Fitting a nanobody to the helices of a HEAT repeat protein

A binder for this site had to cover exposed hydrophobic side chains while accommodating the charged groups around them, which are costly to strip of water unless they find a partner. The target was a helical surface on a HEAT domain repeat-containing protein from Microseira wollei, and the binder was a 117-residue nanobody. All structures and binding effects described here were inferred by computation, and none was observed experimentally.

Target sequence: MGKIGDASAVESLLSSLKDENTDVRRNATYALGKIGNTAAAEALLYALNDPNYNIRITVVAALGEIGNTAAVQALFYALRDESIEVRKSVAYALGKIDNAAAVEVLS

Starting nanobody: QVQLQESGGGLVQAGGSLRLSCAASGSSGSIQLAGWYRQAPGKQRELVAVIFQNITDYADSVKGRFTISRDNAKNTVYLQMDSLRPEDTAVYYCNAFMSGDVDDEYWGQGTQVTVSS

Modelled complex:
Amino acid sequence: MGKIGDASAVESLLSSLKDENTDVRRNATYALGKIGNTAAAEALLYALNDPNYNIRITVVAALGEIGNTAAVQALFYALRDESIEVRKSVAYALGKIDNAAAVEVLS
Amino acid sequence: QVQLQESGGGLVQAGGSLRLSCAASGSSGSIQLAGWYRQAPGKQRELVAVIFQNITDYADSVKGRFTISRDNAKNTVYLQMDSLRPEDTAVYYCNAFMSGDVDDEYWGQGTQVTVSS
């Protein structure tokens, strides 16, 4: 799956995010995190509704690695999660994004 | 240790405005991630607004009417509530995660907002 196939890969991984097997869903989440574009972040937004809170935490971590505007918006969506562990993982992911964005702009 | 002090709630007529404030004290860190939640009688608590850096988001029911903001020098978060409706009646809770202490979620005690028709 080269860079040319990224859009096709995201569509395929969206299907894998719906798999009944949690390992398949987890691996799809990791793969989307590696692609790291806006489409991947939007696909991961879907996975924030996964019934398994450990998968939702994995999704939050992947969004933190992507770190773009779409990922931040998806992380805000995850703050509605009933699990404190998911909400804590959101705060952690945003803190990582904040640290990476701390590169000073020359004045 | 960390305490979130809420203020600005009260009784207001429909169409009116209120500004809620949430000041953090008892920590050397600043507010990193903050939000406002609300809970009406008999309903589940819902996220109303959230702010991280200069990025904000809102529940659909309040978009265009509510504005979250913060003053880092005062370690304070605000919720400006305009065009209030009776459906906005709830106890509003400030929520925050502090820089250097993201493992703990902090909540205010809540402030009542009552919007009469």

Residues are numbered sequentially along each chain, without an antibody numbering scheme. In the starting model, the binder's L33, L47, V50, F52, I55 and D57 covered a patch formed by the target's V72, F76, L79, A91 and L94. Binder Q53 hydrogen-bonded to target D98, while CDR3 lay across the target's R87, K88, A91 and Y92. Each step mutated the incumbent, the best design up to that point, and was compared with it.

Step 1. F52→Y, D57→M, V102→Y and E105→W sent computed binding sharply down. The variant could not be placed reliably, so its contacts were unknown. Tryptophan could not have kept the salt bridge from binder E105 to target R87, and tyrosine 52 added a hydroxyl to a ring that had lain against target F76 and L94. Either might have contributed.

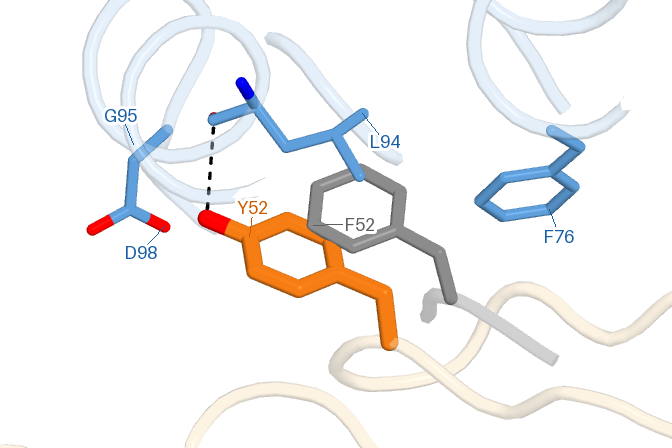
F52→Y with target F76, L94, G95 and D98; in the close-ups, old side chains are gray, new ones orange and target residues blue. Here and below, any dashes link polar atoms that lie close in one sampled model; the text goes by what most predictions agree on, which may be fewer bonds.

Step 2. V50→K, D57→T, F97→L and E105→Q were predicted to weaken binding, and no dependable pose emerged. Binder V50 had rested on target F76 and L79, an unpromising place for a charge. The mutations also removed the ring lying on target K88 and A91 and neutralized the partner of target R87.

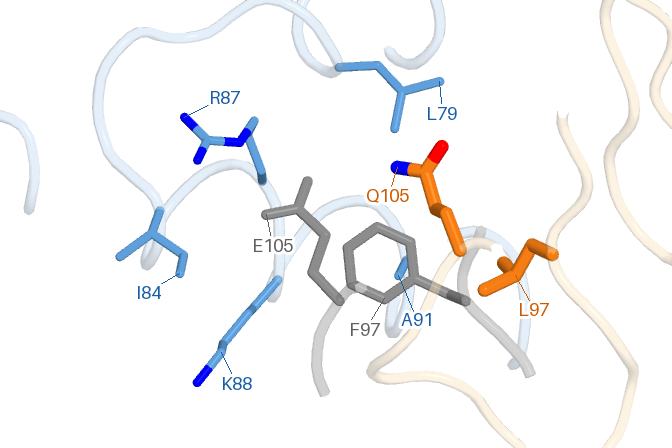
F97→L and E105→Q with target L79, I84, R87, K88 and A91.

Step 3. With L33→V, T56→Q, D57→S and F97→L, computed binding fell steeply. The model settled on no clear arrangement. Binder positions 33 and 97 had both touched target A91, and shrinking them together may have left that helix poorly covered.

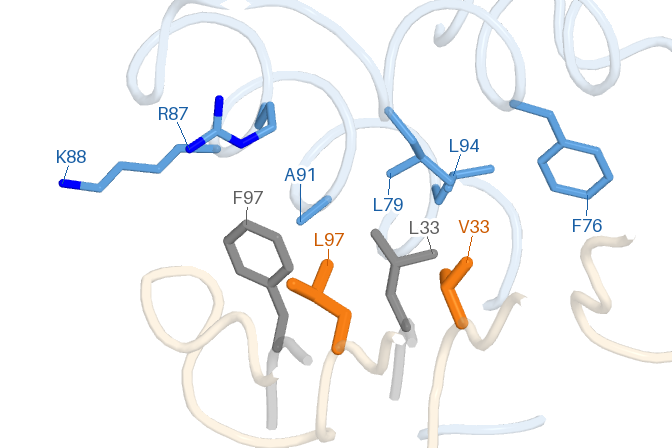
L33→V and F97→L with target F76, L79, R87, K88, A91 and L94.

Step 4. Q32→L, F52→W, I55→S and V102→L were predicted to weaken binding greatly. The set enlarged the ring beside target L94, removed a hydrophobic side chain from target V72 and F76, and lengthened the one on target Y92. Without a trustworthy pose, contacts could not explain the loss.

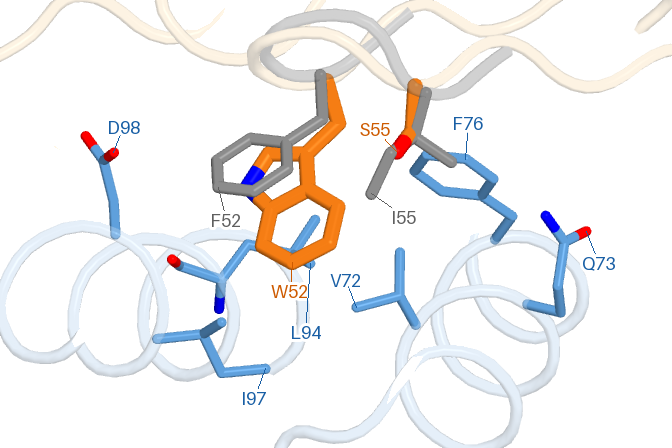
F52→W and I55→S, laid onto the incumbent's pose, with target V72, Q73, F76, L94, I97 and D98.

Step 5. I55→A with D57→V lowered computed binding by a wide margin. Both CDR2 residues had leaned on target F76, and the variant's position was uncertain. Lost hydrophobic contact at 55 and lost polarity at 57 could not be told apart as causes. The starting design remained the incumbent.

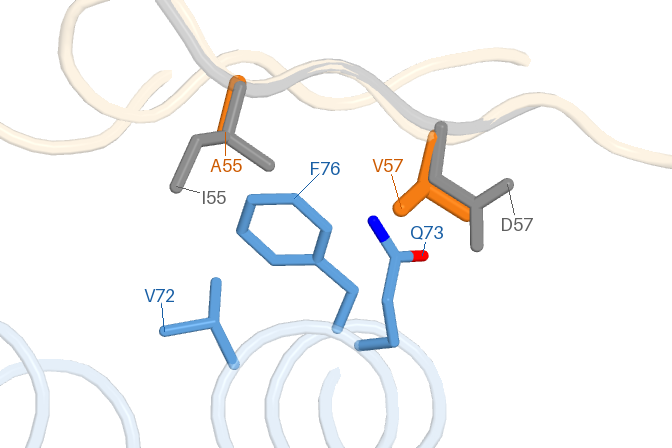
I55→A and D57→V, laid onto the incumbent's pose, with target V72, Q73 and F76.

Step 6. L33→I with F52→W raised computed binding by a wide margin. Phenylalanine 52 had touched target F76, L94 and D98; tryptophan kept these, reached V72 and I97, and hydrogen-bonded to D98. An indole suited this spot, offering a broad nonpolar face and an NH for the neighboring carboxylate. Isoleucine 33 kept target A91 and L94 but released L79, and binder Q32 gained a hydrogen bond to the A91 backbone. Since F52→W had also appeared in step 4, its value apparently depended on the accompanying residues. Both mutations were carried forward.

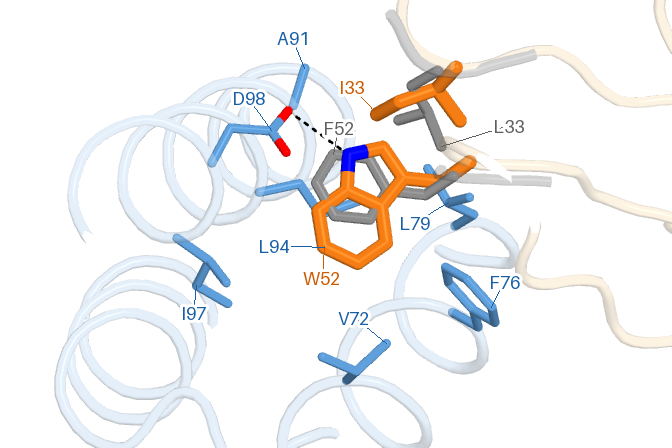
F52→W and L33→I with target V72, F76, L79, A91, L94, I97 and D98.

Step 7. Q53→R, D57→N, F97→W and S99→R were predicted to strengthen binding. Arginine 53 turned a hydrogen bond with target D98 into a salt bridge, and arginine 99 formed another where serine had made no lasting contact. Asparagine 57 stayed on target F76 and added a hydrogen bond to Q73, while tryptophan 97 covered the target's R87, K88 and A91 as phenylalanine had. Binder D103 lost its backbone hydrogen bond to target K88. Better charge pairing was a plausible reason for the gain, though no mutation was isolated. All four entered the incumbent.

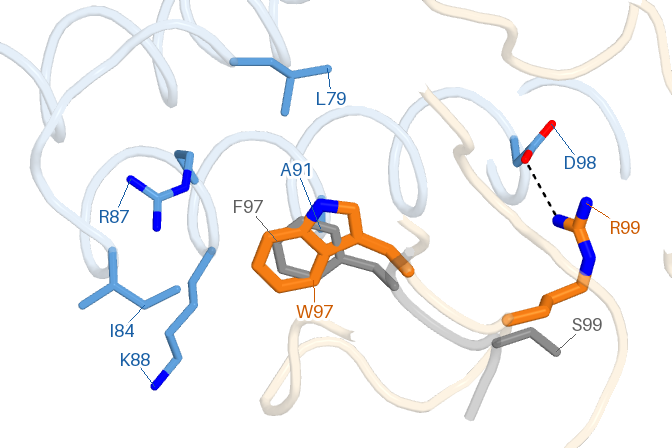
F97→W and S99→R with target L79, I84, R87, K88, A91 and D98.

Step 8. Computed binding dropped sharply with V50→S, R53→W, R99→H and V102→I. Both salt bridges to target D98 vanished: tryptophan 53 lay against target N99 instead, and histidine 99 found no stable partner. Serine 50 only grazed target F76 and L79, and isoleucine 102 kept target Y92 but lost A91. Leaving the aspartate without its arginines probably accounted for part of the fall.

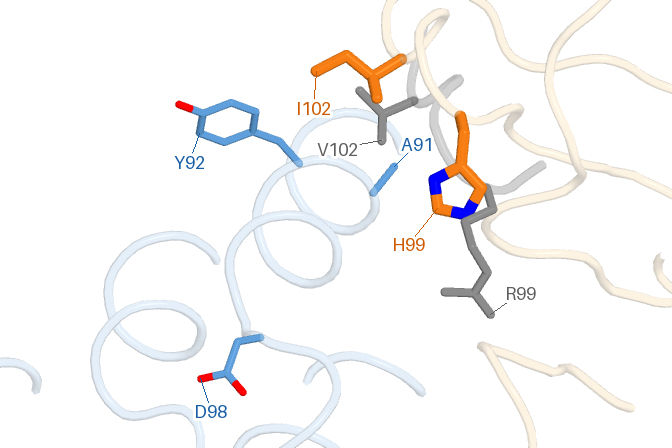
V102→I and R99→H with target A91, Y92 and D98.

Step 9. Q32→F and W52→R were predicted to weaken binding substantially. Arginine 52 made a salt bridge with target D98 and still touched F76 and L94, but gave up V72 and I97. Phenylalanine 32 traded the hydrogen bond to the target's A91 backbone for contact with L94 and G95. A third positive charge at D98 seemed a poor substitute for the indole's surface.

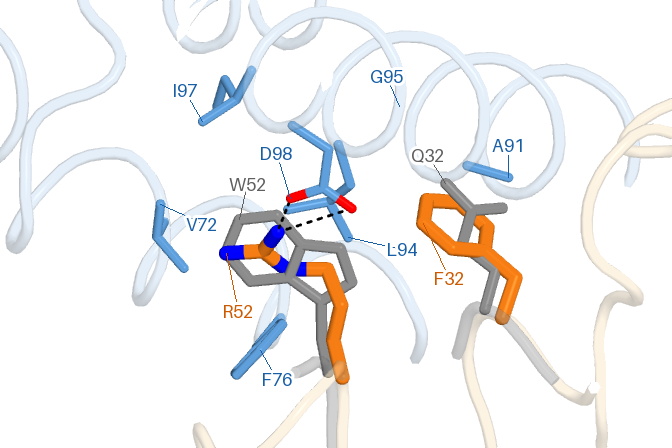
W52→R and Q32→F with target V72, F76, A91, L94, G95, I97 and D98.

Step 10. After I55→F, N57→L, R99→Q and E105→D, computed binding was far lower. Phenylalanine 55 added contact with target V72, but leucine 57 could not hydrogen-bond to target Q73. Glutamine 99 and the shorter aspartate 105 lost the salt bridges to target D98 and R87, respectively. Framework residues Y37 and L47 also let go of target L79. The extra hydrophobic contact apparently could not cover so many losses.

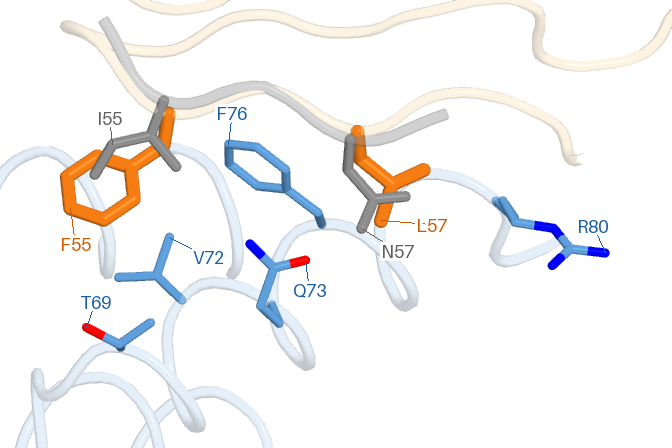
I55→F and N57→L with target T69, V72, Q73, F76 and R80.

Step 11. I55→F, T56→A, N57→L and E105→Q brought a large fall in computed binding. Binder positions 55 and 57 still lay on target F76, but the hydrogen bond to Q73 was gone, and neutral glutamine 105 merely brushed target I84 and R87. Binder L47 lost target L79, and binder V102 lost target A91. Keeping R99 this time did not rescue the design.

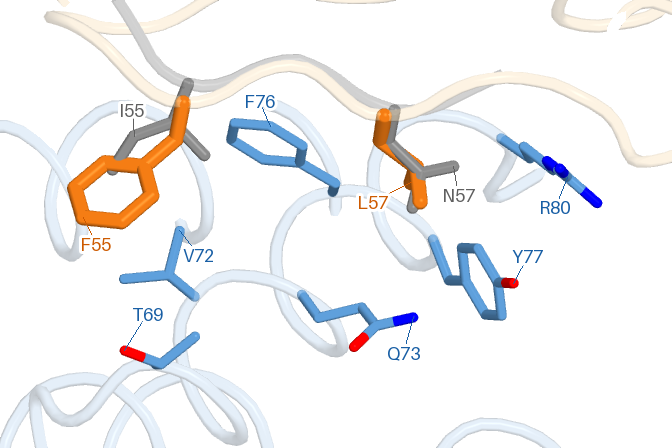
N57→L and I55→F with target T69, V72, Q73, F76, Y77 and R80.

Step 12. Q32→R, V50→N, N57→Y and E105→Q were predicted to weaken binding markedly. Arginine 32 preserved the hydrogen bond to the target's A91 backbone, and positions 50 and 57 stayed on target F76. However, the salt bridge to target R87 disappeared, as did the hydrogen bond from binder Y37 to the target's L79 backbone. Binder T56 took over bonding to target Q73 through its backbone, which suggested that a bond there was not sufficient by itself.

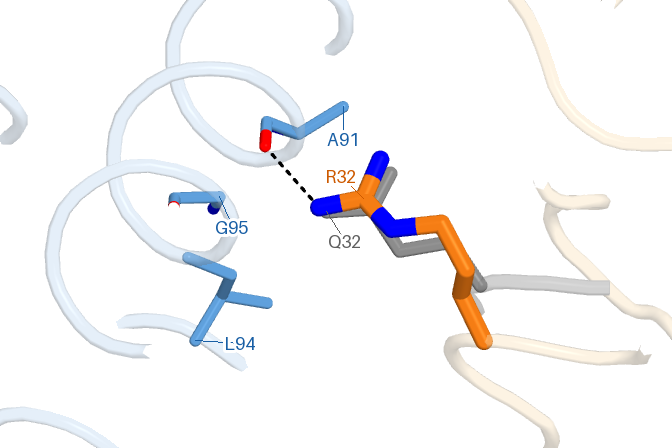
Q32→R with target A91, L94 and G95.

Step 13. W52→R, R53→Y, I55→A and A59→P drove computed binding far down and left the pose unresolved. The indole and the salt bridge from binder R53 to target D98 were removed together. Proline could also have strained the backbone at 59, which had only skimmed target R80.

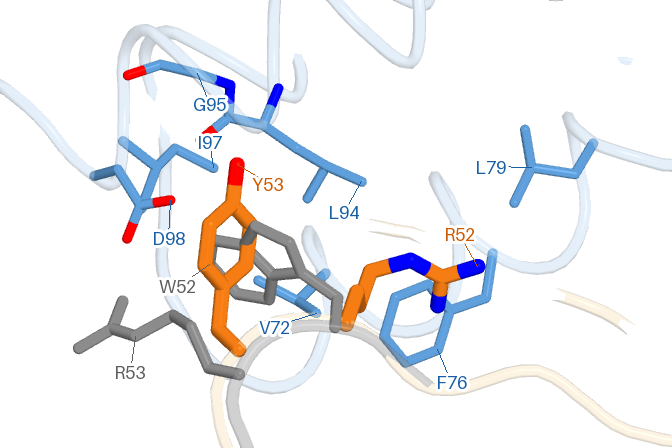
W52→R and R53→Y, laid onto the incumbent's pose, with target V72, F76, L79, L94, G95, I97 and D98.

Step 14. I55→S and V102→L left computed binding essentially unchanged. Serine 55 still touched target F76, and leucine 102 covered target A91 and Y92 as valine had. In this background, position 55 apparently did not need a bulky hydrophobic side chain. The incumbent stayed.

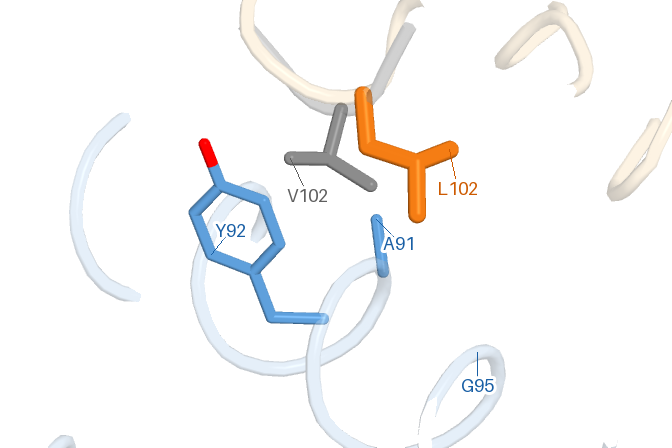
V102→L with target A91, Y92 and G95.

Step 15. Computed binding went down with W52→F and E105→V. Phenylalanine 52 reached the same target residues as tryptophan but could not hydrogen-bond to D98. Valine 105 lost both the contact with target I84 and the salt bridge to R87, and binder Y37 lost its bond to the target's L79 backbone. The decline was milder than in the variants carrying W52→R, consistent with an aromatic ring being preferred there.

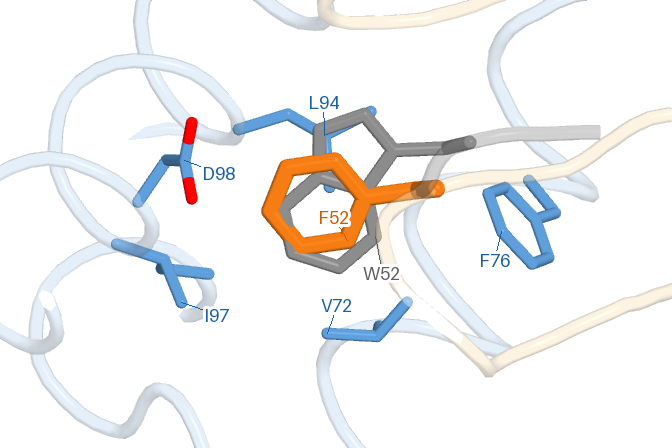
W52→F with target V72, F76, L94, I97 and D98.

Step 16. R53→Y, I55→P, T56→I and E105→D were predicted to weaken binding severely. The nanobody shifted on the target, bringing its I33 and W97 onto target F76. Tyrosine 53 lay against target D98 with no charge to pair, and isoleucine 56 reached target V72, while proline 55 and aspartate 105 made no persistent contact. The new packing seemingly did not repay two lost salt bridges.

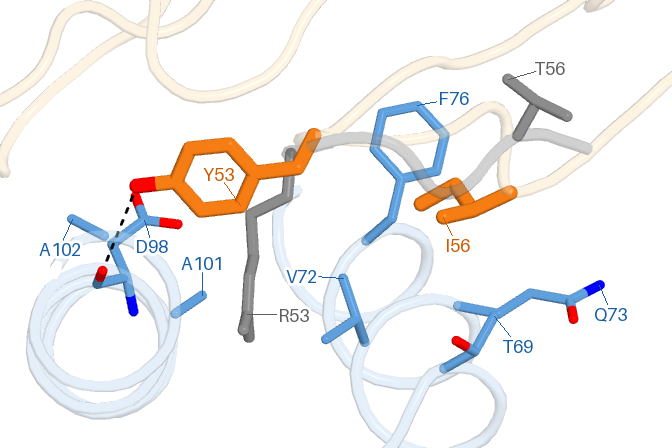
R53→Y and T56→I, with the incumbent laid onto the new pose, beside target T69, V72, Q73, F76, D98, A101 and A102.

Step 17. With Q32→L and V102→L, computed binding held about level, and the incumbent was retained. Leucine 32 exchanged the hydrogen bond to the target's A91 backbone for contact with G95 and D98, and leucine 102 kept target A91 and Y92. New hydrogen bonds, from binder W52 to the target's L94 backbone and from binder D103 to target Y92, may have compensated. Every mutation of step 4 had now been tolerated in another combination, underlining how much context mattered.

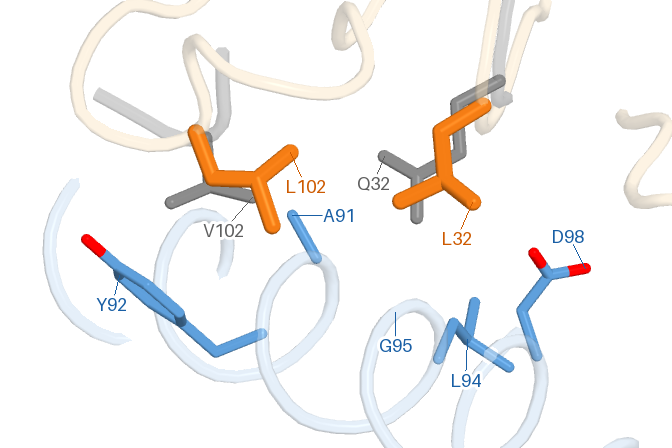
V102→L and Q32→L with target A91, Y92, L94, G95 and D98.

Step 18. I33→L, W52→R, N57→D and W97→K cut computed binding heavily, and no reliable pose was found. Both tryptophans gave way to positive side chains. Lysine 97 would have faced the target's R87 and K88, where repulsion was likely, although no modelled contacts could confirm it.

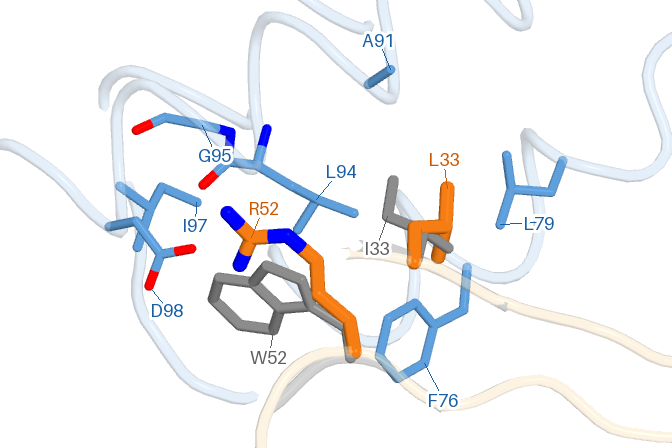
W52→R and I33→L, laid onto the incumbent's pose, with target F76, L79, A91, L94, G95, I97 and D98.

The best design was the one from step 7, carrying L33→I, F52→W, Q53→R, D57→N, F97→W and S99→R. Its interface was modelled with confidence, and it was predicted to bind far more strongly than the starting nanobody.

Final nanobody: QVQLQESGGGLVQAGGSLRLSCAASGSSGSIQIAGWYRQAPGKQRELVAVIWRNITNYADSVKGRFTISRDNAKNTVYLQMDSLRPEDTAVYYCNAWMRGDVDDEYWGQGTQVTVSS

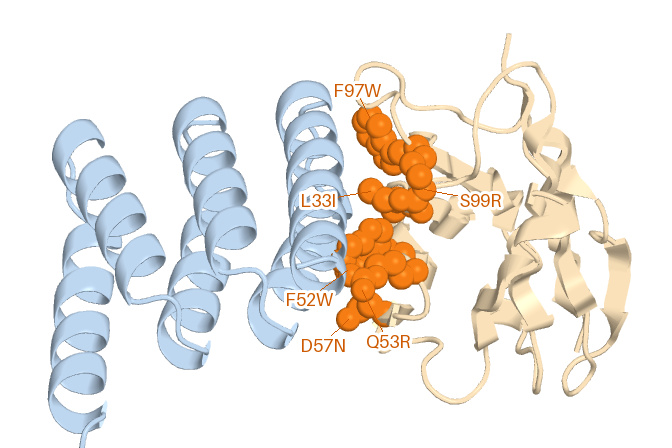
The whole final complex, with the target pale blue, the binder pale orange and the side chains that differ from the start as orange spheres.

The predictions favored a broad aromatic side chain at binder position 52, preferably tryptophan, spanning the target's V72, F76, L94 and I97 and hydrogen-bonding to D98. They favored it alongside isoleucine 33 on target A91 and L94, valine 50 on target F76, and an aromatic residue at 97 over target R87 and K88. Around that core, they favored arginines at 53 and 99 for target D98, asparagine at 57 for target Q73, and glutamate at 105 for target R87, with framework Y37 and L47 seated on target L79. Binder positions 32, 55 and 102 accepted some substitution once the rest was in place.

The predictions argued against arginine at 52, polar residues at 50, small side chains in place of the ring at 97, and giving up the salt bridges. Every variant that replaced binder E105 had lower computed binding, even with aspartate or glutamine. Because mutations always came in groups, these preferences were inferences from recurring patterns.